# Editing a minibinder against a bacterial Knr4/Smi1-like protein

The surface this binder covers is a patch of strands and loops, rich in acidic side chains and dotted with aromatic rings. It belongs to a bacterial Knr4/Smi1-like domain-containing protein, and the binder is a 77-residue miniprotein. All structures and binding outcomes here are computed predictions, not laboratory measurements.

Target: MVVEFFKKINKGDYKALKISLTKNQIENLMPFYFEGKEEFILFYLTFNGVYFPKGAKISTESFLDVDEDEYYELELEYIYDIEYILEIKEAIKEQSEEVKKFAETHIPFARNAGGNDFFIEIPTGKIKYVSWEYGIEDGLIEVAPSFKDFCGAIEPW

Starting binder: MKALEALLADNSRDARKYLVLVDGELYKIDASDLQAVKKKLKERGYYREGSIIAVRRKGKIFIFEVQNGKLKVIEEI

Modelled complex:
Amino acid sequence: MVVEFFKKINKGDYKALKISLTKNQIENLMPFYFEGKEEFILFYLTFNGVYFPKGAKISTESFLDVDEDEYYELELEYIYDIEYILEIKEAIKEQSEEVKKFAETHIPFARNAGGNDFFIEIPTGKIKYVSWEYGIEDGLIEVAPSFKDFCGAIEPW
Amino acid sequence: MKALEALLADNSRDARKYLVLVDGELYKIDASDLQAVKKKLKERGYYREGSIIAVRRKGKIFIFEVQNGKLKVIEEI
């Protein structure tokens, strides 16, 4: 069965990073519950990570009522393979106690070219973004209500 | 006129490079994302109410206008 994850970006504008996983592998590596996890699993059955060689973007203004007067177009470079998700989740805990607490309830799954991460919030499944230059307090942006909505909103740069 | 020409000719793929034109002056800003560019422009005092700001990134130009102390996008090229 072909599941359509990307609605606004064409097959030529993204590439799978690694060989896709089985459902058991995904569930064993990602034991965390969150709303919309079934769509996340379906994604990783198809793509174990995705790279956007010509760049990609996502706009947050249509999903969230976050300061309607400001522009929130976010660049996207990678959606991580699952093993790298786990590596990043542990690695960011080294930044501070604040980030360590944040990492307990947020799964880093994608990044921009500048080194900032996108997250899935546990257990709500909401998508967030952190500009690490400004930290959690000042750099946190709400992106999309779910992983499915996030994928469907990805556009070419 | 030289500043605008430099902005339009830029082909850099540097992940952290943003070229910014504010009221005829060209700046190069090292930033992790567009939001960081906006914050750095404010911190450095490069603009005032009503300023028009052009930001170039990876071949795209974002045009902002300063309204009520905030940078509001008015065009993408």
């Amino acid at each position: 069965m072909v599941v359509e994850f990307f609605k606004k970006i064409n097959k030529g504008d993204y590439k799978a990073l690694k060989i896709s996983l089985t459902k058991n592998q995904i569930e064993n590596l990602m034991p965390f519950y969150f709303e919309g996890k079934e769509e996340f699993i379906l994604f990783y059955l198809t793509f174990n990570g995705v790279y956007f060689p010509k760049g990609a973007k996502i706009s947050t203004e249509s999903f969230l009522d976050v300061d309607e007067d400001e522009y929130y177009e976010l660049e996207l470079e990678y959606i991580y393979d699952i093993e790298y998700i786990l590596e990043i989740k542990e690695a960011i805990k080294e930044q501070s106690e604040e980030v360590k607490k944040f990492a307990e309830t947020h799964i880093p799954f994608a990044r921009n070219a500048g080194g900032n991460d996108f997250f899935i919030e546990i257990p709500t499944g909401k998508i967030k973004y952190v500009s690490w230059e400004y930290g959690i307090e000042d750099g946190l942006i709400e992106v999309a209500p779910s992983f499915k909505d996030f994928c469907g909103a990805i556009e070419p740069w | 006129m030289k500043a605008l020409e430099a902005l339009l000719a830029d082909n850099s793929r540097d992940a952290r490079k943003y070229l910014v034109l504010v009221d005829g002056e060209l700046y190069k800003i090292d930033a992790s994302d567009l939001q960081a560019v906006k914050k750095k422009l404010k911190e450095r005092g490069y603009y005032r109410e009503g300023s028009i700001i052009a930001v170039r990134r990876k071949g795209k130009i974002f045009i902002f206008e300063v309204q009520n102390g905030k940078l509001k996008v008015i065009e993408e090229i």

Each trial edits the incumbent, the best design so far, and is compared with it. Edited residues always belong to the binder.

## Ala15 to Met, Lys60 to Phe

What do a loop methionine at 15 and a phenylalanine at 60, in strand 4, do together?

Result: The modelled interaction gets weaker. Ala15 rests against the target's Ala113, while Lys60 lies on target Trp157, near the like charge of target Lys57. Removing that repulsion sounds helpful, but the variant has no reliable placement, and neither edit can be singled out.

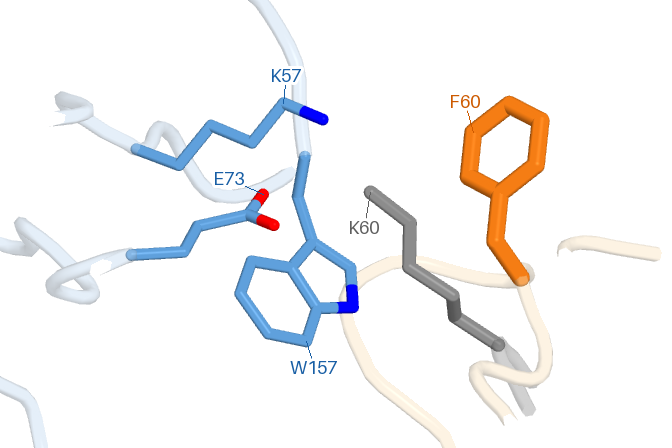
Lys60 to Phe on the earlier design's pose, with the old side chain gray, the new one orange, and target Lys57, Glu73 and Trp157 blue. These views use one predicted model apiece and draw its polar contacts as dashes; the text goes by what most predictions agree on, which may be fewer bonds.

## Lys39 to Gln, Arg57 to Leu

How does the binder fare with neutral glutamine at 39, in helix 2, and leucine at 57, in strand 3?

Result: It is expected to be a much weaker binder. Lys39 touches the target's Tyr134 and hydrogen-bonds to its Asp138 backbone. Arg57 pairs with target Glu75 and leans on Trp157. The variant docks uncertainly, perhaps because it sheds positive charge against an acidic surface.

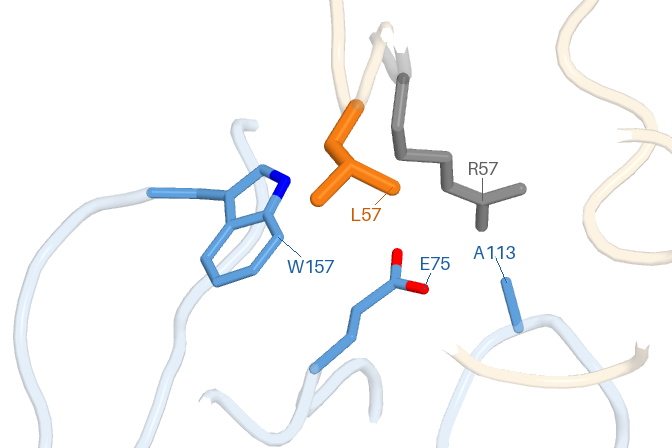
Arg57 to Leu, with target Glu75, Ala113 and Trp157.

## Lys40 to Arg, Glu76 to Tyr

What follows from arginine at 40, in helix 2, and tyrosine at 76, in strand 5?

Result: Predicted binding weakens sharply. The original residues both form salt bridges, Lys40 with the target's Glu133 and Glu76 with its Lys57. Arginine keeps its charge and tyrosine cannot replace one, but without a dependable model of the complex, the cause stays open.

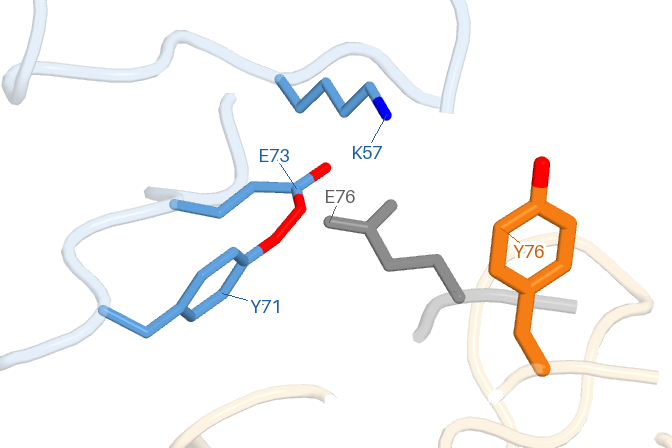
Glu76 to Tyr on the earlier design's pose, with target Lys57, Tyr71 and Glu73.

## Gln35 to Phe, Leu71 to Trp, Val73 to Leu

What happens with phenylalanine at 35, in helix 2, plus tryptophan at 71 and leucine at 73, in strand 5?

Result: The modelled interaction gets stronger, and all three edits carry forward. Gln35 only grazes the target, whereas Phe35 nestles among its Tyr72, Ser131, Tyr134, Gly139 and Ile141. Leu73 adds a backbone hydrogen bond to target Tyr71, while Trp71, like the leucine it replaces, makes little contact.

Elsewhere, binder Glu43 gains a hydrogen bond to target Tyr134, while binder Ala15 and Ser32 lose contact with target Ala113 and Asn112, respectively. Burying a ring in a largely hydrophobic pocket is a plausible source of the gain, though these edits are not separated.

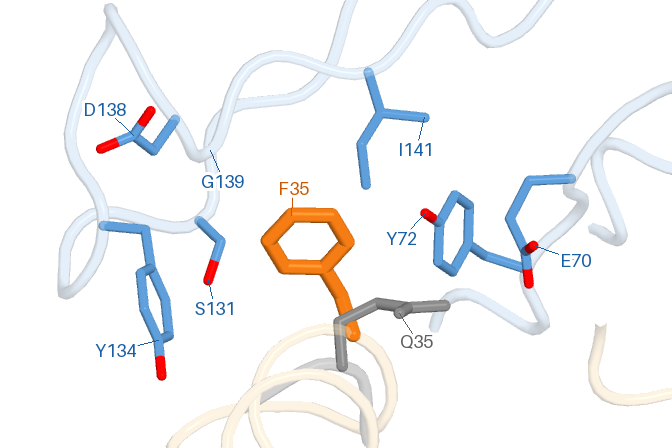
Gln35 to Phe, with target Tyr72, Ser131, Tyr134, Gly139 and Ile141.

## Ala36 to His

What does histidine do at 36, in helix 2?

Result: The variant is expected to bind far more weakly. Ala36 tucks its methyl group against the target's Glu133 and Tyr134. With histidine, no convincing complex emerges, suggesting that a ring does not fit there.

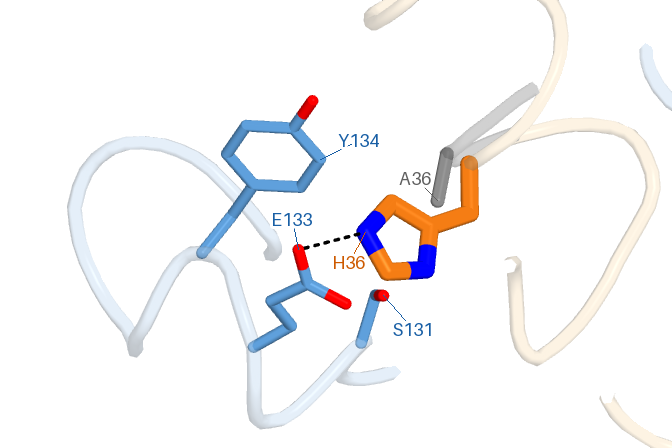
Ala36 to His, with target Ser131, Glu133 and Tyr134.

## Ala31 to Leu

How does a larger, greasier side chain fare at loop position 31?

Result: The modelled interaction weakens. Leu31 presses on the target's Glu133, which alanine only brushes, and binder Tyr18 gains a hydrogen bond to target Glu75. However, salt bridges from binder Lys38 to target Glu70 and binder Lys40 to target Glu133 disappear. The new packing seems a poor trade for those charge pairs.

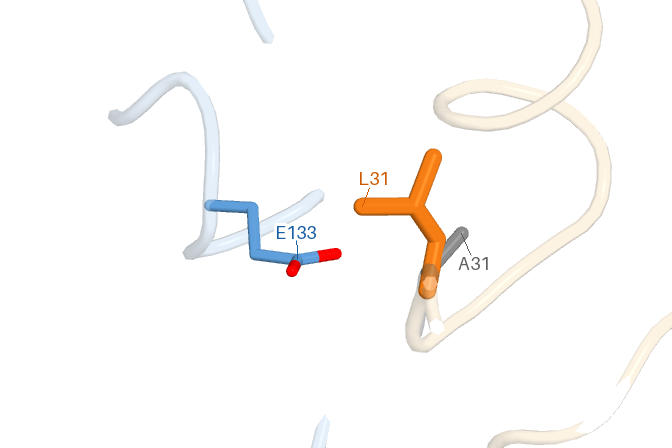
Ala31 to Leu, with target Glu133.

## Phe35 to Thr, Glu43 to Lys, Arg57 to His

What comes of threonine at 35 and lysine at 43, both in helix 2, with histidine at 57?

Result: This is expected to be a weaker binder. Thr35 still touches the target's Tyr72 and Ile141 but no longer packs against Ser131, Tyr134 or Gly139. Lys43 drops the hydrogen bond to target Tyr134. His57 stays on target Trp157 but offers Glu75 a hydrogen bond in place of a salt bridge. Other contacts shift both ways, and any of the edits could contribute.

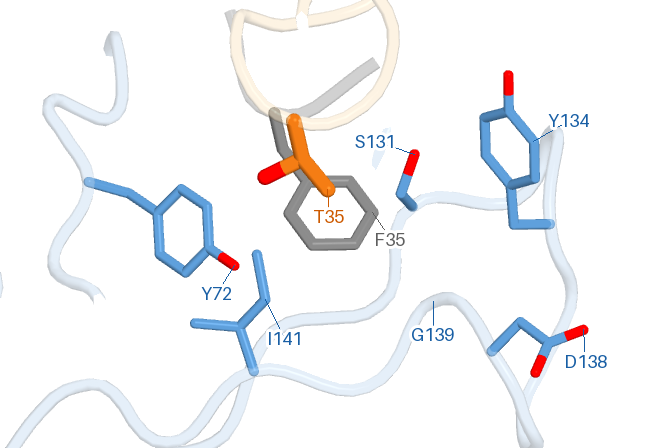
Phe35 to Thr, with target Tyr72, Ser131, Tyr134, Gly139 and Ile141.

## Asp33 to Asn, Ala36 to Arg, Glu76 to Gln

What if loop residue 33 and strand residue 76 become amides while 36 becomes arginine?

Result: Predicted binding falls steeply, leaving no trustworthy pose. In the incumbent, Asp33 hydrogen-bonds to the target's Asn116, Tyr129 and Ser131, and Glu76 pairs with its Lys57. Both lose their charge, but crowding at 36 might alone explain the outcome, given the histidine trial there.

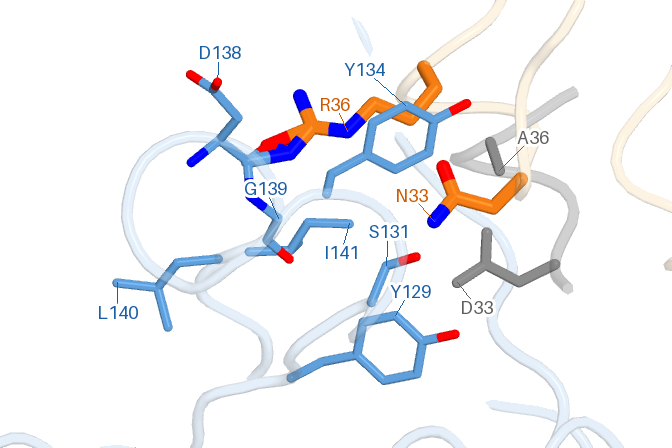
Asp33 to Asn and Ala36 to Arg, with target Tyr129, Ser131, Tyr134 and Asp138.

## Tyr18 to Ala, Lys70 to Phe

How do alanine at 18, in strand 1, and phenylalanine at 70, in strand 5, affect the design?

Result: The modelled interaction gets much stronger, and both edits join the incumbent. Neither residue at 18 touches the target consistently. Phe70 lies against target Asp69 and Glu70, whereas lysine also reaches Glu68.

Binder Ser32 and Leu34 gain backbone hydrogen bonds to target Asn116 and Glu75, respectively, and binder Ala15 returns to target Ala113. Losses include a salt bridge from binder Arg16 to target Glu133. The binder may be seating itself differently, since the edited residues' own contacts do not explain the gain.

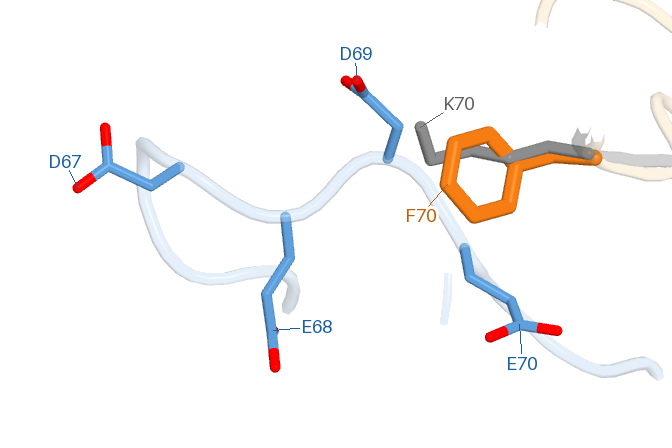
Lys70 to Phe, with target Asp67, Glu68, Asp69 and Glu70.

## Ser32 to Lys, Lys38 to Met

What is the effect of lysine at loop position 32 and methionine at 38, in helix 2?

Result: A far weaker binder is predicted, with no settled pose. Ser32 sits against the target's Gly114 and hydrogen-bonds to its Asn116 and Glu133, a close fit that lysine may disrupt. Methionine also cannot reproduce Lys38's salt bridge to target Glu70.

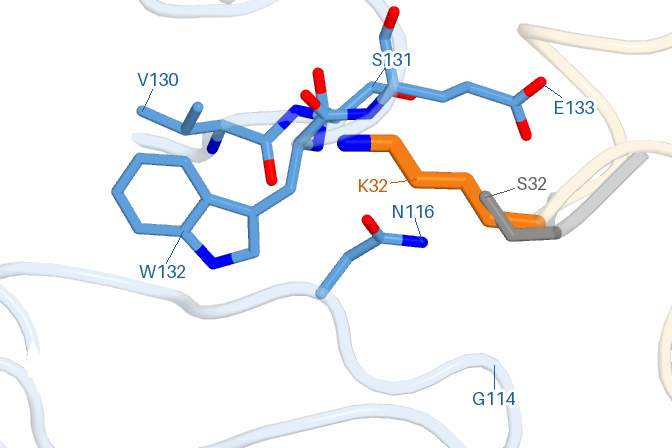
Ser32 to Lys on the earlier design's pose, with target Gly114, Asn116 and Glu133.

## Leu34 to Asn, Phe62 to Tyr, Phe70 to Pro

What about asparagine at 34, in helix 2, tyrosine at 62, in strand 4, and proline at 70?

Result: The modelled interaction gets much weaker. Before editing, Leu34 rests on target Glu73, Phe62 on target Lys57 and Trp157, and Phe70 on target Asp69 and Glu70. The variant's placement is uncertain. Added polarity could spoil the packing, or proline could distort strand 5.

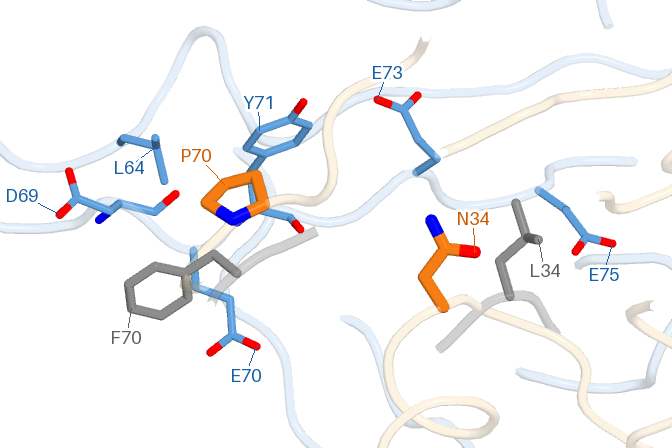
Leu34 to Asn and Phe70 to Pro on the earlier design's pose, with target Asp69, Glu70, Glu73 and Glu75.

## Trp71 to Gln

How does a smaller, polar residue fare at 71, in strand 5?

Result: The design is expected to be a stronger binder, and Gln71 is kept. Tryptophan only skims the target's Tyr71, and glutamine makes no lasting contact, so the benefit looks indirect. Binder Leu34 now reaches target Trp157. Binder Lys38 exchanges its salt bridge to target Glu70 for packing on Tyr72 and a hydrogen bond to the target's Tyr71 backbone.

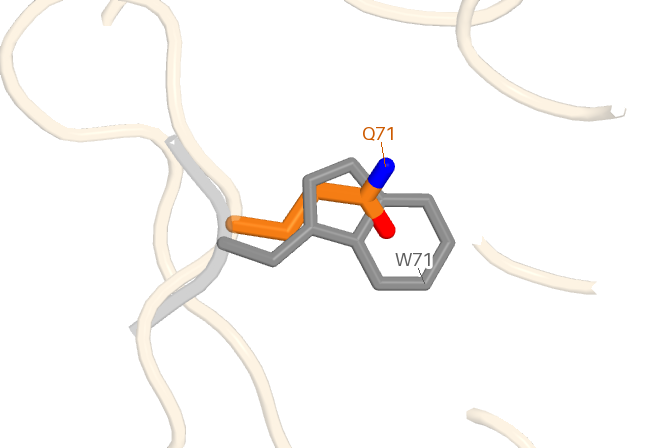
Trp71 to Gln, with no target residue near enough to draw.

## Ala36 to Lys, Lys60 to Gln

What happens when 36 gains a lysine and 60 gives one up for glutamine?

Result: Predicted binding drops heavily, and the complex is poorly defined. Lysine could in principle pair with the target's Glu133, but it is much larger than alanine. The edit at 60 also replaces a residue that lies on target Trp157 and hydrogen-bonds to its backbone, so the causes remain entangled.

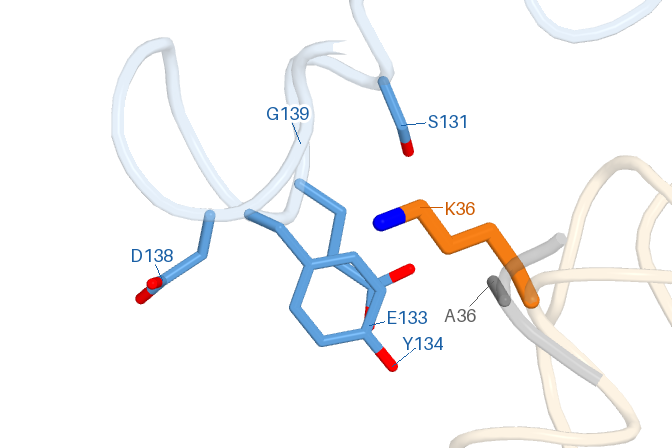
Ala36 to Lys, with target Ser131, Glu133, Tyr134 and Asp138.

## Leu34 to Lys, Leu73 to Ile

How does lysine at 34 combine with isoleucine at 73?

Result: The modelled interaction is far weaker. Both leucines pack against the target's Glu73, and Leu34 also meets its Trp157. The variant cannot be placed reliably. Adding a charge is the more drastic change, though this pairing cannot assign the loss.

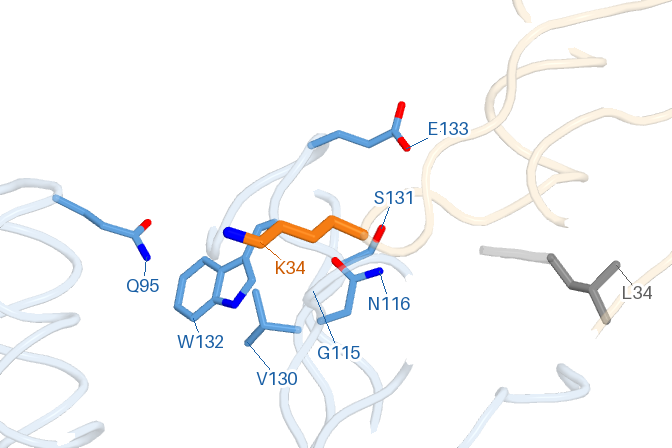
Leu34 to Lys on the earlier design's pose, with target Gly115, Asn116, Ser131 and Glu133.

## Ala36 to Asn

What does a modestly sized polar side chain do at 36?

Result: This variant is expected to be a much weaker binder. No credible pose replaces alanine's fit against the target's Glu133 and Tyr134. Histidine, arginine, lysine and asparagine are all larger and more polar than alanine, so a tight, nonpolar contact is a reasonable inference.

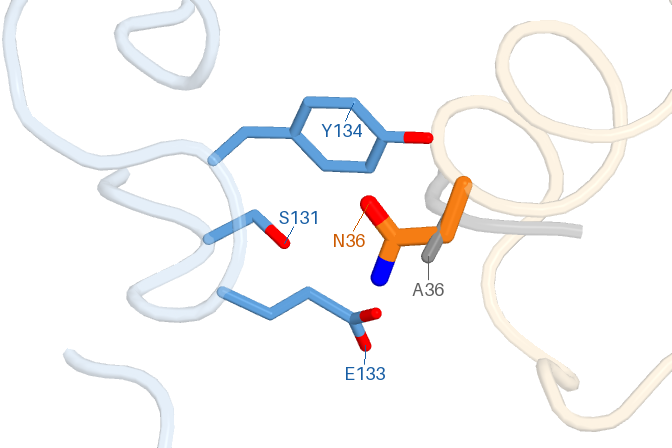
Ala36 to Asn on the earlier design's pose, with target Ser131, Glu133 and Tyr134.

## Leu34 to Lys

What does lysine at 34 do by itself?

Result: The modelled interaction gets much weaker, so this edit needs no help from Ile73 to cause a large loss. Despite the target's nearby Glu73 and Glu75, no clear pose forms. Leucine's hydrophobic packing seems to matter more than a potential charge pair, which also fits the asparagine variant.

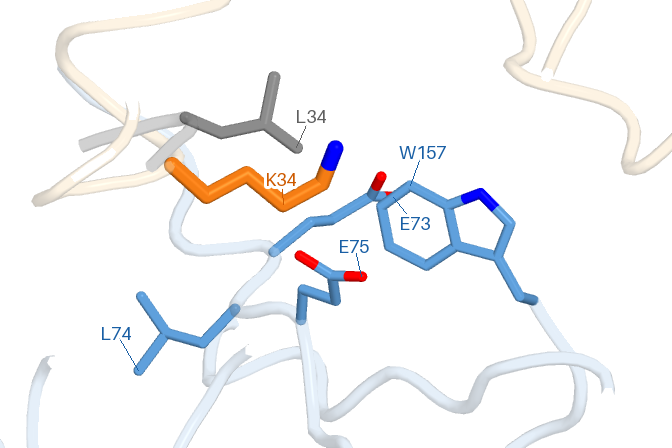
Leu34 to Lys, with target Glu73, Leu74, Glu75 and Trp157.

## Arg57 to His

What does histidine at 57 do by itself?

Result: Predicted binding is much weaker. Arg57 lies along the target's Glu75 and forms a salt bridge with it, which shorter, mostly neutral histidine is poorly suited to replace. Here the pose is uncertain, although histidine keeps one in the earlier combination, so its cost may depend on context.

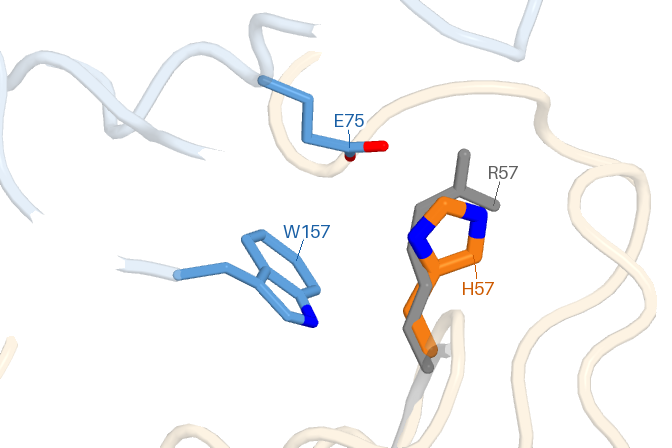
Arg57 to His on the earlier design's pose, with target Glu75 and Trp157.

## What this target wants from a binder

The best design is the incumbent established by Trp71 to Gln. It differs from the start by Tyr18 to Ala, Gln35 to Phe, Lys70 to Phe, Leu71 to Gln and Val73 to Leu. It is expected to be a much stronger binder than the start, with a confidently modelled interface.

Final binder: MKALEALLADNSRDARKALVLVDGELYKIDASDLFAVKKKLKERGYYREGSIIAVRRKGKIFIFEVQNGFQKLIEEI

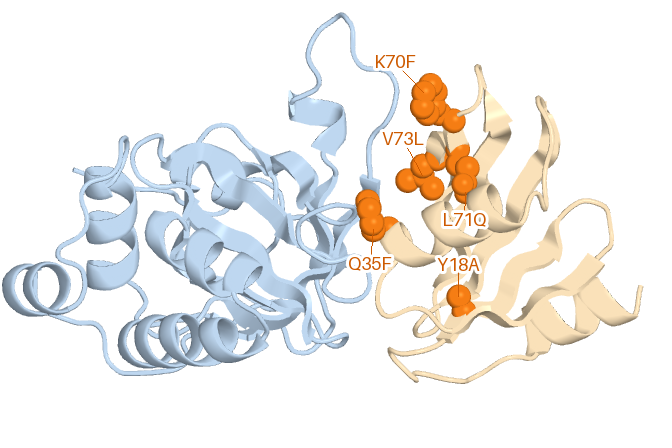
The final complex, with the target pale blue, the binder pale orange and side chains that differ from the start as orange spheres.

The predictions favor an interface centered on binder helix 2 and the loop before it. They favor hydrophobic Leu34 against target Glu73 and Trp157, aromatic Phe35 in the pocket lined by target Tyr72, Tyr134 and Ile141, and tiny Ala36 against target Glu133 and Tyr134. Short, polar Ser32 and Asp33 supply hydrogen bonds around target Asn116.

Around this center, the favored design matches charges: binder Arg57 and Lys58 with target Glu75, binder Lys40 with target Glu133, and binder Glu76 with target Lys57. Binder Lys60 and Phe62 cover target Trp157, while Phe70 and Leu73 rest along the target's stretch from Asp69 to Glu73.

Single edits give the firmest guidance, and their predictions argue against larger polar residues at 36, lysine at 34, histidine at 57, leucine at 31 and tryptophan at 71. The other preferences rest on modelled contacts and combined edits. Even on this acidic surface, the predictions favor positive charge only where it appears to fit without disturbing close packing.